Designing a minibinder against a Croceicoccus cupin

This site on a cupin from Croceicoccus poses a problem of mixed chemistry. Its strands and loops place nonpolar proline, valine and isoleucine side chains among acidic groups and histidines. A binder has to cover the nonpolar surface while accommodating polar neighbours that are costly to strip of water. The starting design is a helical minibinder of 81 residues.

Target sequence, which may be one domain of the protein: MVVVSESDVMVREPPPHGAIGMSTAYRISDAAPQPRTMEFRRRVLDVGAAIGEHPISHDEVYYVTAGEGVVISDGVEAALKPGMAAYLYEGAVVGMRQTGDAPLSIIIAYPVAAK

Starting binder sequence: NREKRRLQAELTRLIAEARRGVEENDEAAFLKHYIAALRVWGKLQQMSQADPGDLALAAFVFQARQTLRELLRQAGPDSSN

Predicted complex (target, then binder):
């Protein structure tokens, strides 16, 4: 068992994939030794920030814990607010942008190939 | 109908361009055309869901998505988040 405080894995960085603005990344599952079969992360997008559109090579979930945003999948947009999740399929082109007046906090979870 | 056919032709063209990107090992060209292809695919998928009696469109949408998944696996770009 590995127990992680997200404050120990906090990094300030631009959101990934040719993105807009800044974010705070909590790469929680990085604390688990290899091999692992899933990633579990939290990312807070600053106001006006976005994760750029990119293809995903696995299924992926975005779950909103605070703030509001718009998820994009293959050009189709959906608004997300706290308690909502988007299930995203392998091969999709996915992006996420913050909306409203507060930072957007999302939990990001996806499987990884074992080894 | 005309819009469905236009989008189907556009998707076919974008898939061919994405495939050429894979064949030439041109990651930037692949990503550009793949992303554009998935946007067109998304529109066609919405149209198919709105018209479930159009079985030919449903088959086209399904097959195009499988082709795009195969191309992505061949290209292998980083999707870390």
């Amino acid at each position: 068992m590995v127990v992680v405080s997200e404050s120990d894995v906090m990094v300030r960085e631009p959101p990934p994939h040719g993105a807009i603005g800044m974010s705070t990344a909590y790469r929680i599952s990085d604390a688990a030794p290899q091999p692992r079969t899933m990633e579990f992360r939290r990312r807070v997008l600053d106001v006006g920030a976005a994760i750029g559109e990119h293809p995903i090579s696995h299924d992926e979930v975005y779950y909103v814990t605070a703030g509001e945003g718009v998820v994009i999948s293959d050009g189709v947009e959906a608004a997300l607010k706290p308690g909502m999740a988007a299930y995203l399929y392998e091969g999709a082109v996915v992006g996420m942008r913050q909306t409203g007046d507060a930072p957007l906090s999302i939990i990001i979870a996806y499987p990884v190939a074992a080894k | 109908n005309r819009e469905k056919r236009r989008l189907q032709a556009e998707l076919t063209r974008l898939i061919a361009e994405a495939r050429r990107g894979v064949e030439e090992n041109d990651e930037a060209a692949f990503l550009k055309h793949y992303i554009a292809a998935l946007r067109v695919w998304g529109k066609l998928q919405q149209m198919s869901q709105a018209d479930p009696g159009d079985l030919a469109l449903a088959a086209f949408v399904f097959q195009a998505r499988q082709t795009l998944r195969e191309l992505l696996r061949q290209a292998g770009p980083d999707s870390s988040n």

All structures here are computed, so every effect on binding is a prediction rather than a measurement. Each variant is made from the best design so far, the incumbent, and compared with it.

The first mutation, N1S, changes the binder's N-terminal Asn1, which has no lasting contact with the target. If it is made, binding is predicted to be comparable. Serine finds no partner either, and the starting design remains the incumbent.

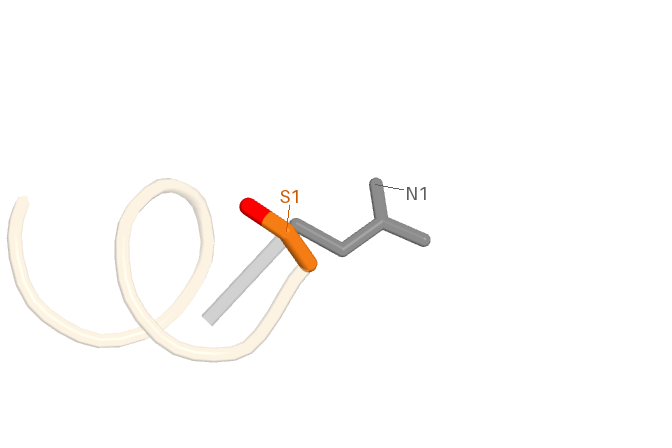
Close-up of N1S, with the old side chain gray and the new one orange; target residues, blue in other close-ups, are too distant to be drawn. Only one of the repeated predictions is pictured each time, with dashes for its possible hydrogen bonds; the description keeps to bonds found in a majority of the models.

R65A removes the charged side chain of Arg65 in binder helix 3, which forms a salt bridge with the target's Asp74. In the modelled complex, this is an affinity-reducing change. The variant cannot be placed reliably, but alanine cannot pair with a carboxylate, so loss of the bridge is a plausible cause. Arg65 stays.

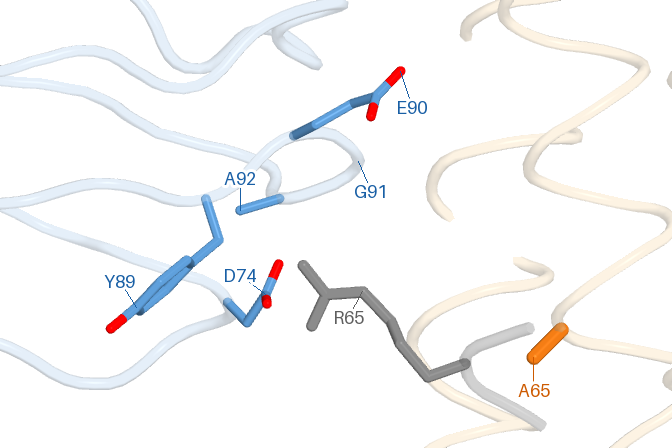
R65A with target residues Asp74, Tyr89, Glu90, Gly91 and Ala92.

D78Q neutralizes Asp78, which lies in the binder's C-terminal loop and grazes the target's His17. Swapped into the incumbent, it does not appreciably alter predicted binding. Gln78 brushes target Ser57. Binder Asn81 gains hydrogen bonds to target His17 and His54, while binder Ser79 loses those to target Ser57 and His58. These shifts may offset each other, and the mutation is not kept.

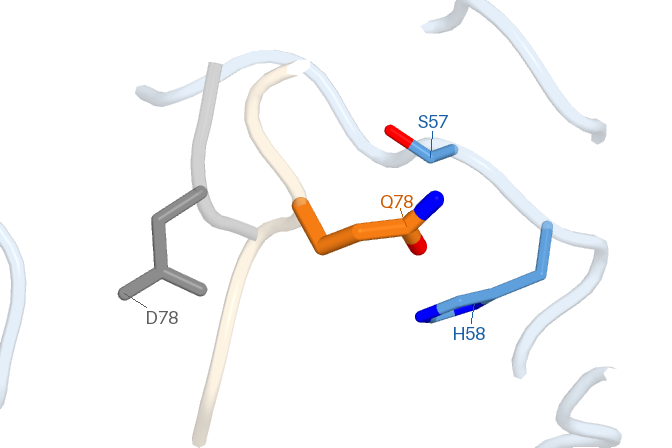
D78Q with target residues Ser57 and His58.

L31H puts histidine in place of Leu31, which rests against the target's Pro55 from binder helix 2. The variant's predicted grip is looser than before. Its pose is too uncertain to show new contacts, though a polar imidazole is probably a poorer partner for the nonpolar proline ring. Leucine is retained.

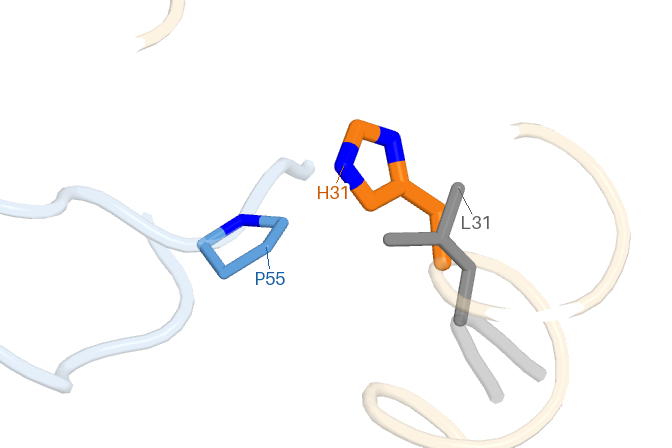
L31H with target residue Pro55.

Further along binder helix 2, Q46L replaces Gln46, which only skims the target's Val76. Computed binding holds at about the same level. Leucine reaches the valine just as marginally, which suggests that it buries too little surface to matter. The incumbent is unchanged.

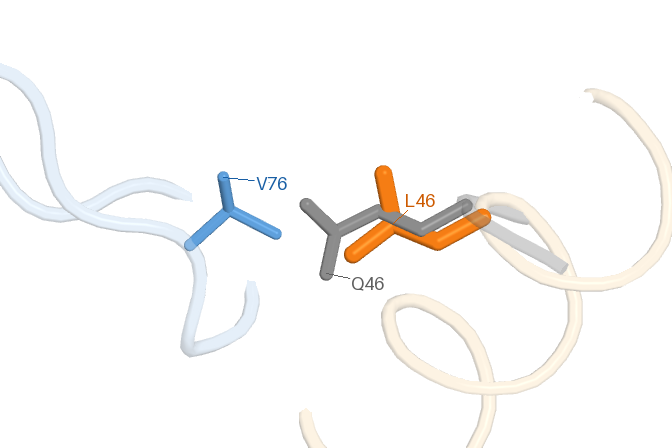
Q46L with target residue Val76.

R69E reverses the charge of Arg69 in binder helix 3, a salt-bridge partner of the target's Glu90. The binder with R69E is predicted to roughly match the incumbent. Glu69 makes only glancing contact with target Glu90 and Gly91, and the bridge from binder Arg73 to Glu90 also disappears. These ion pairs seem to contribute little, as is common when water competes for the charges. The mutation is not carried forward.

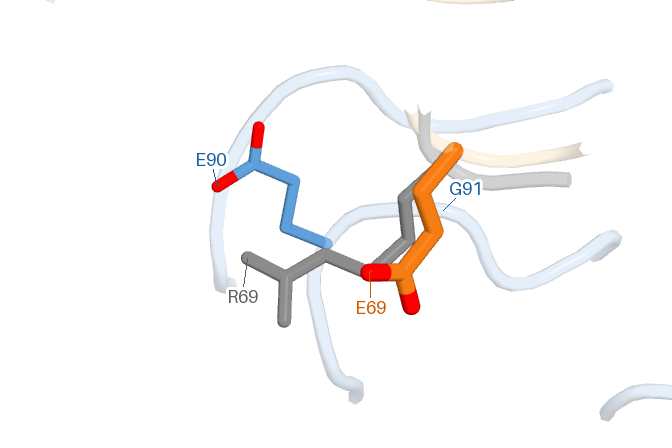
R69E with target residues Glu90 and Gly91.

D78E keeps the charge of binder Asp78, at the fringe of target His17, and lengthens it by a methylene group. With this mutation, binding is expected to be comparable. Glu78 lightly touches target Ser57, and binder Asn81 settles against target Pro16. Binder Ser79 gives up its packing with target Ile56 and its hydrogen bonds to Ser57 and His58. The loop appears able to trade contacts at little cost, and Asp78 stays.

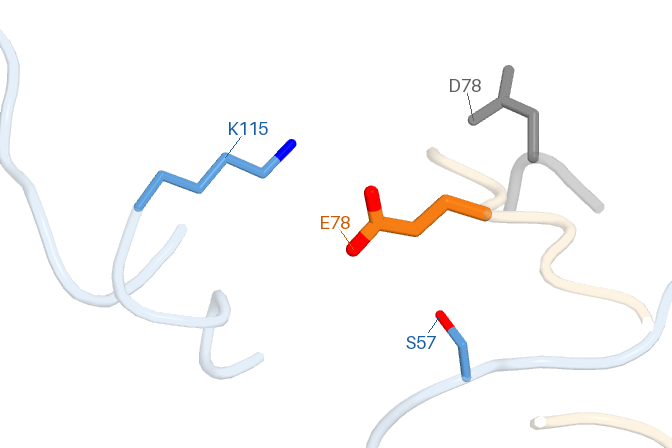
D78E with target residues Ser57 and Lys115.

S80T adds a methyl group to Ser80, a binder loop residue with a backbone hydrogen bond to the target's His17. For the modelled complex, the change is affinity-neutral. No dependable pose emerges, so contacts cannot explain why threonine is tolerated. The incumbent keeps serine.

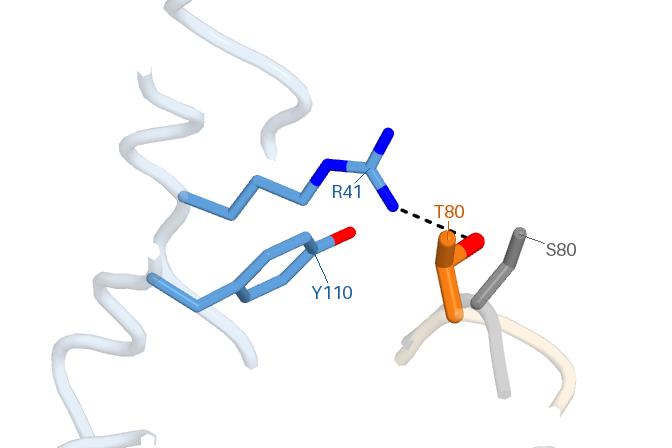
S80T with target residues Arg41 and Tyr110.

S80L places a larger, nonpolar side chain at the same binder position, where Ser80 makes the backbone bond to target His17. Introduced into the incumbent, it impairs predicted binding and is dropped. The geometry is again uncertain. Since serine and threonine fare alike, the position may need a small or hydroxyl-bearing residue.

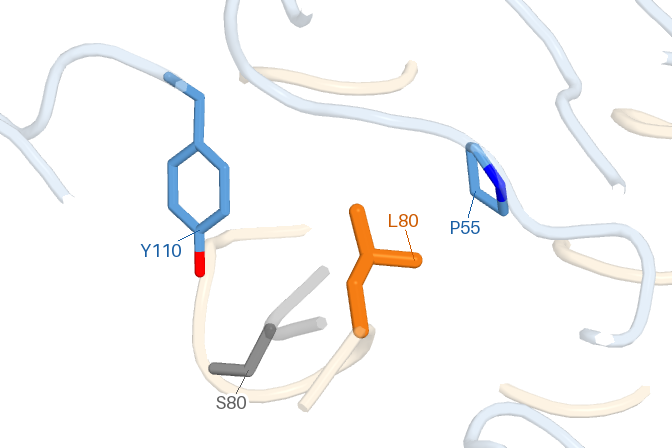
S80L laid onto the earlier design's pose, with target residues Pro55 and Tyr110.

L38D puts a carboxylate in binder helix 2, where Leu38 lies against the target's Asp74 and Val93. The variant's predicted grip is far tighter than before, and it becomes the incumbent. Asp38 still contacts both residues, bringing its negative charge close to that of Asp74. Elsewhere, binder Arg69 gains a hydrogen bond to the backbone of target Glu90, binder Leu72 meets target Ser57, and binder Ser79 leaves target Ile56.

Neighbouring like charges should repel, so the local contacts do not readily explain the gain. One possibility is that a smaller, polar residue beside Asp74 lets the helices seat better, outweighing the repulsion.

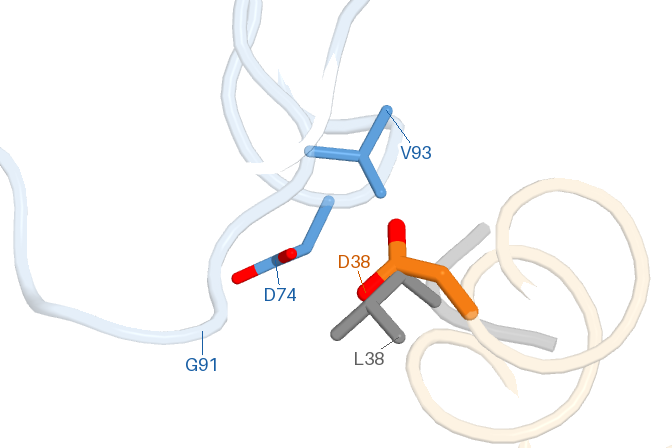
L38D with target residues Asp74, Gly91 and Val93.

L72G strips the side chain from Leu72 in binder helix 3, which now nestles against target Pro55 and Ser57. Predicted binding worsens. Gly72 has no persistent contact, and binder Ser79 loses its hydrogen bonds to target Ser57 and His58. The variants at binder position 78 lose those bonds without a net penalty, so the likelier causes are the missing nonpolar contact and glycine's tendency to loosen a helix. Leu72 is kept.

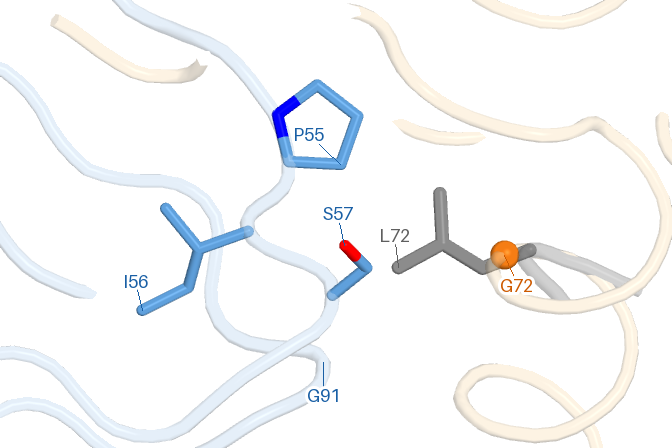
L72G with target residues Pro55, Ile56, Ser57 and Gly91.

R13A shortens Arg13 in binder helix 1, a residue with no regular partner on the target. The resulting binder is expected to be about level with the incumbent. Ala13 does not engage the target either, consistent with a position outside the interface, and the mutation is not adopted.

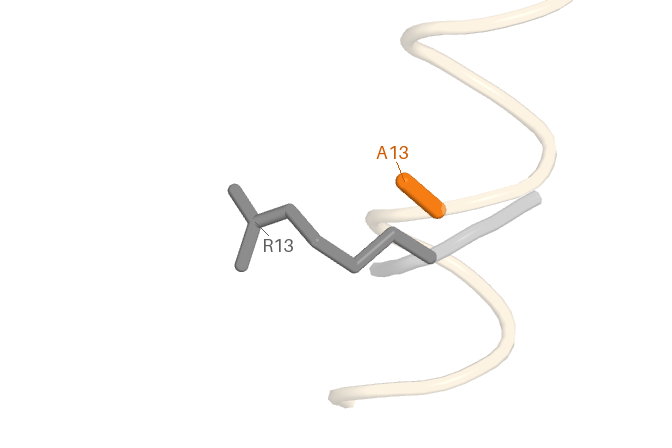
R13A, with no target residue near enough to be drawn.

D38Y exchanges binder Asp38, next to target Asp74 and Val93, for an aromatic residue. If it is made, the models indicate that binding is likely to be poorer. Tyr38 hydrogen-bonds to Asp74 and presses against it, as well as against target Ala92 and Val93. Binder Leu72 and Ser79 gain packing with target Gly91 and Ile56, respectively. However, binder Arg65 trades its salt bridge with Asp74 for a hydrogen bond to the backbone of target Glu90, and binder Arg69 loses its own bond to that backbone. The bulky ring may displace interactions worth more than those it adds. The incumbent keeps Asp38.

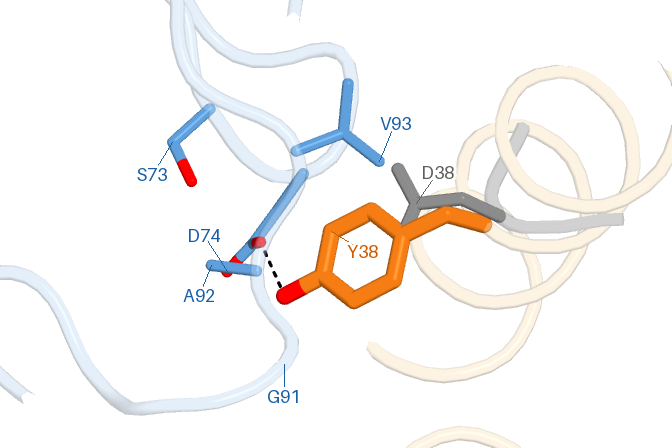
D38Y with target residues Ser73, Asp74, Gly91, Ala92 and Val93.

L31F offers the target's Pro55 a phenyl ring in place of binder Leu31. Swapped into the incumbent, it leaves computed binding essentially unaltered and is not taken forward. Phe31 covers the same proline. Together with the histidine result, this suggests that nonpolar character matters more here than exact shape.

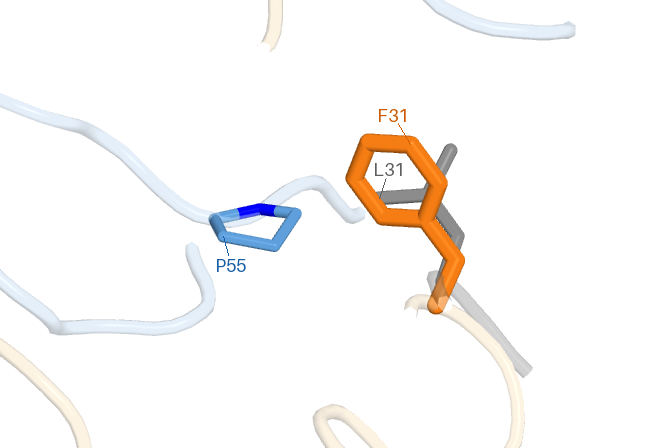
L31F with target residue Pro55.

R69W replaces binder Arg69, which in the incumbent hydrogen-bonds to the backbone of target Glu90. The variant's modelled grip is looser than before. Trp69 lies against target Gly91, and binder Leu72 loses touch with target Ser57. Binder Ser79 moves its Ser57 hydrogen bond to that residue's backbone and regains target Ile56. Glutamate is tolerated at position 69, albeit in the starting design, so the bulk of the indole is a likelier cause than the loss of positive charge. Arg69 stays.

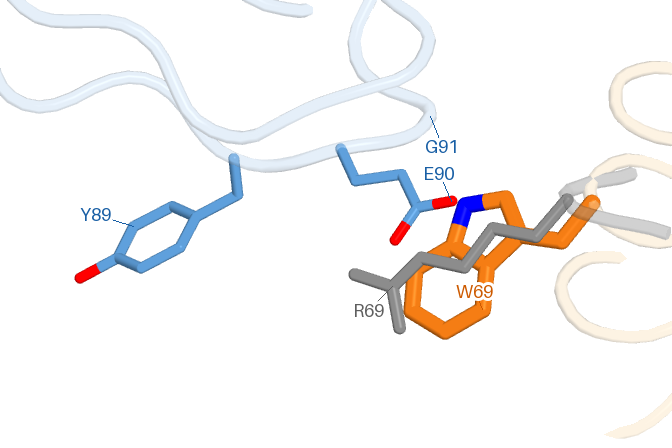
R69W with target residues Tyr89, Glu90 and Gly91.

D38S substitutes serine for binder Asp38, which contacts target Val93 and the like-charged Asp74. The binder with D38S is predicted to outbind the incumbent by a wide margin, and takes its place. Ser38 keeps the contact with Val93 and forms a hydrogen bond to Asp74. It probably benefits from removing the repulsion and supplying a hydroxyl without the bulk of tyrosine.

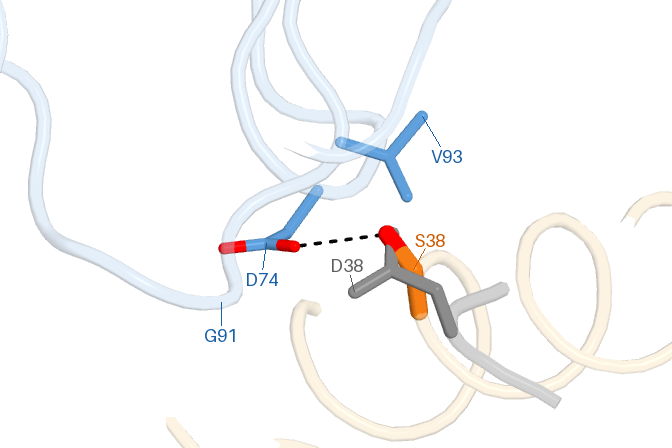
D38S with target residues Asp74, Gly91 and Val93.

The best design overall is this Ser38 variant, with predicted binding far better than that of the start. Its only net mutation is L38S, reached by way of aspartate.

Final binder sequence: NREKRRLQAELTRLIAEARRGVEENDEAAFLKHYIAASRVWGKLQQMSQADPGDLALAAFVFQARQTLRELLRQAGPDSSN

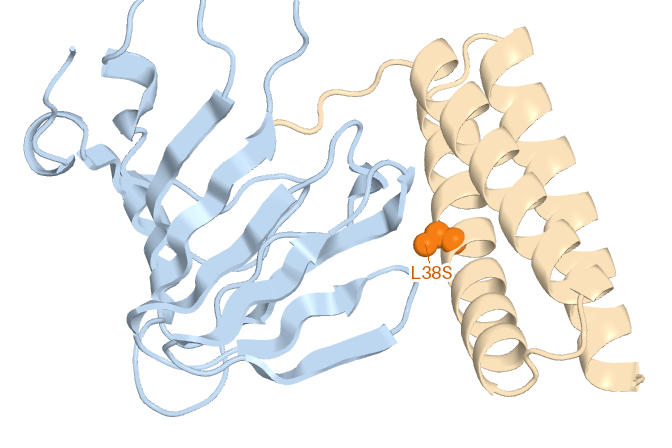
The whole final complex, with the target pale blue, the binder pale orange and the side chain that differs from the start, Ser38, as orange spheres.

The predictions favor a binder that meets the target's Asp74 with a small, neutral hydrogen-bond donor at position 38 and a salt bridge from Arg65. At binder position 38, serine does best, aspartate comes next, and the larger leucine and tyrosine both trail aspartate. Around the target's Pro55, the predictions favor nonpolar side chains: leucine or phenylalanine at binder position 31, and leucine at 72.

Other contacts in the final model are not tested by mutation. In binder helix 2, Tyr34 and Ile35 cover target Val93, Arg39 pairs with target Glu53, and Trp41 rests on target Asp74. At the binder's C-terminus, Asn81 hydrogen-bonds to target Glu60 and Tyr62. Binder positions 1, 13, 46 and 78 are indifferent to the mutations tried, and the salt bridges to target Glu90 appear dispensable, at least in the starting design.

To preserve predicted binding, keep the binder's Arg65 and Leu72 side chains, use serine or threonine rather than leucine at position 80, and avoid histidine at 31 and bulky rings at 38 and 69.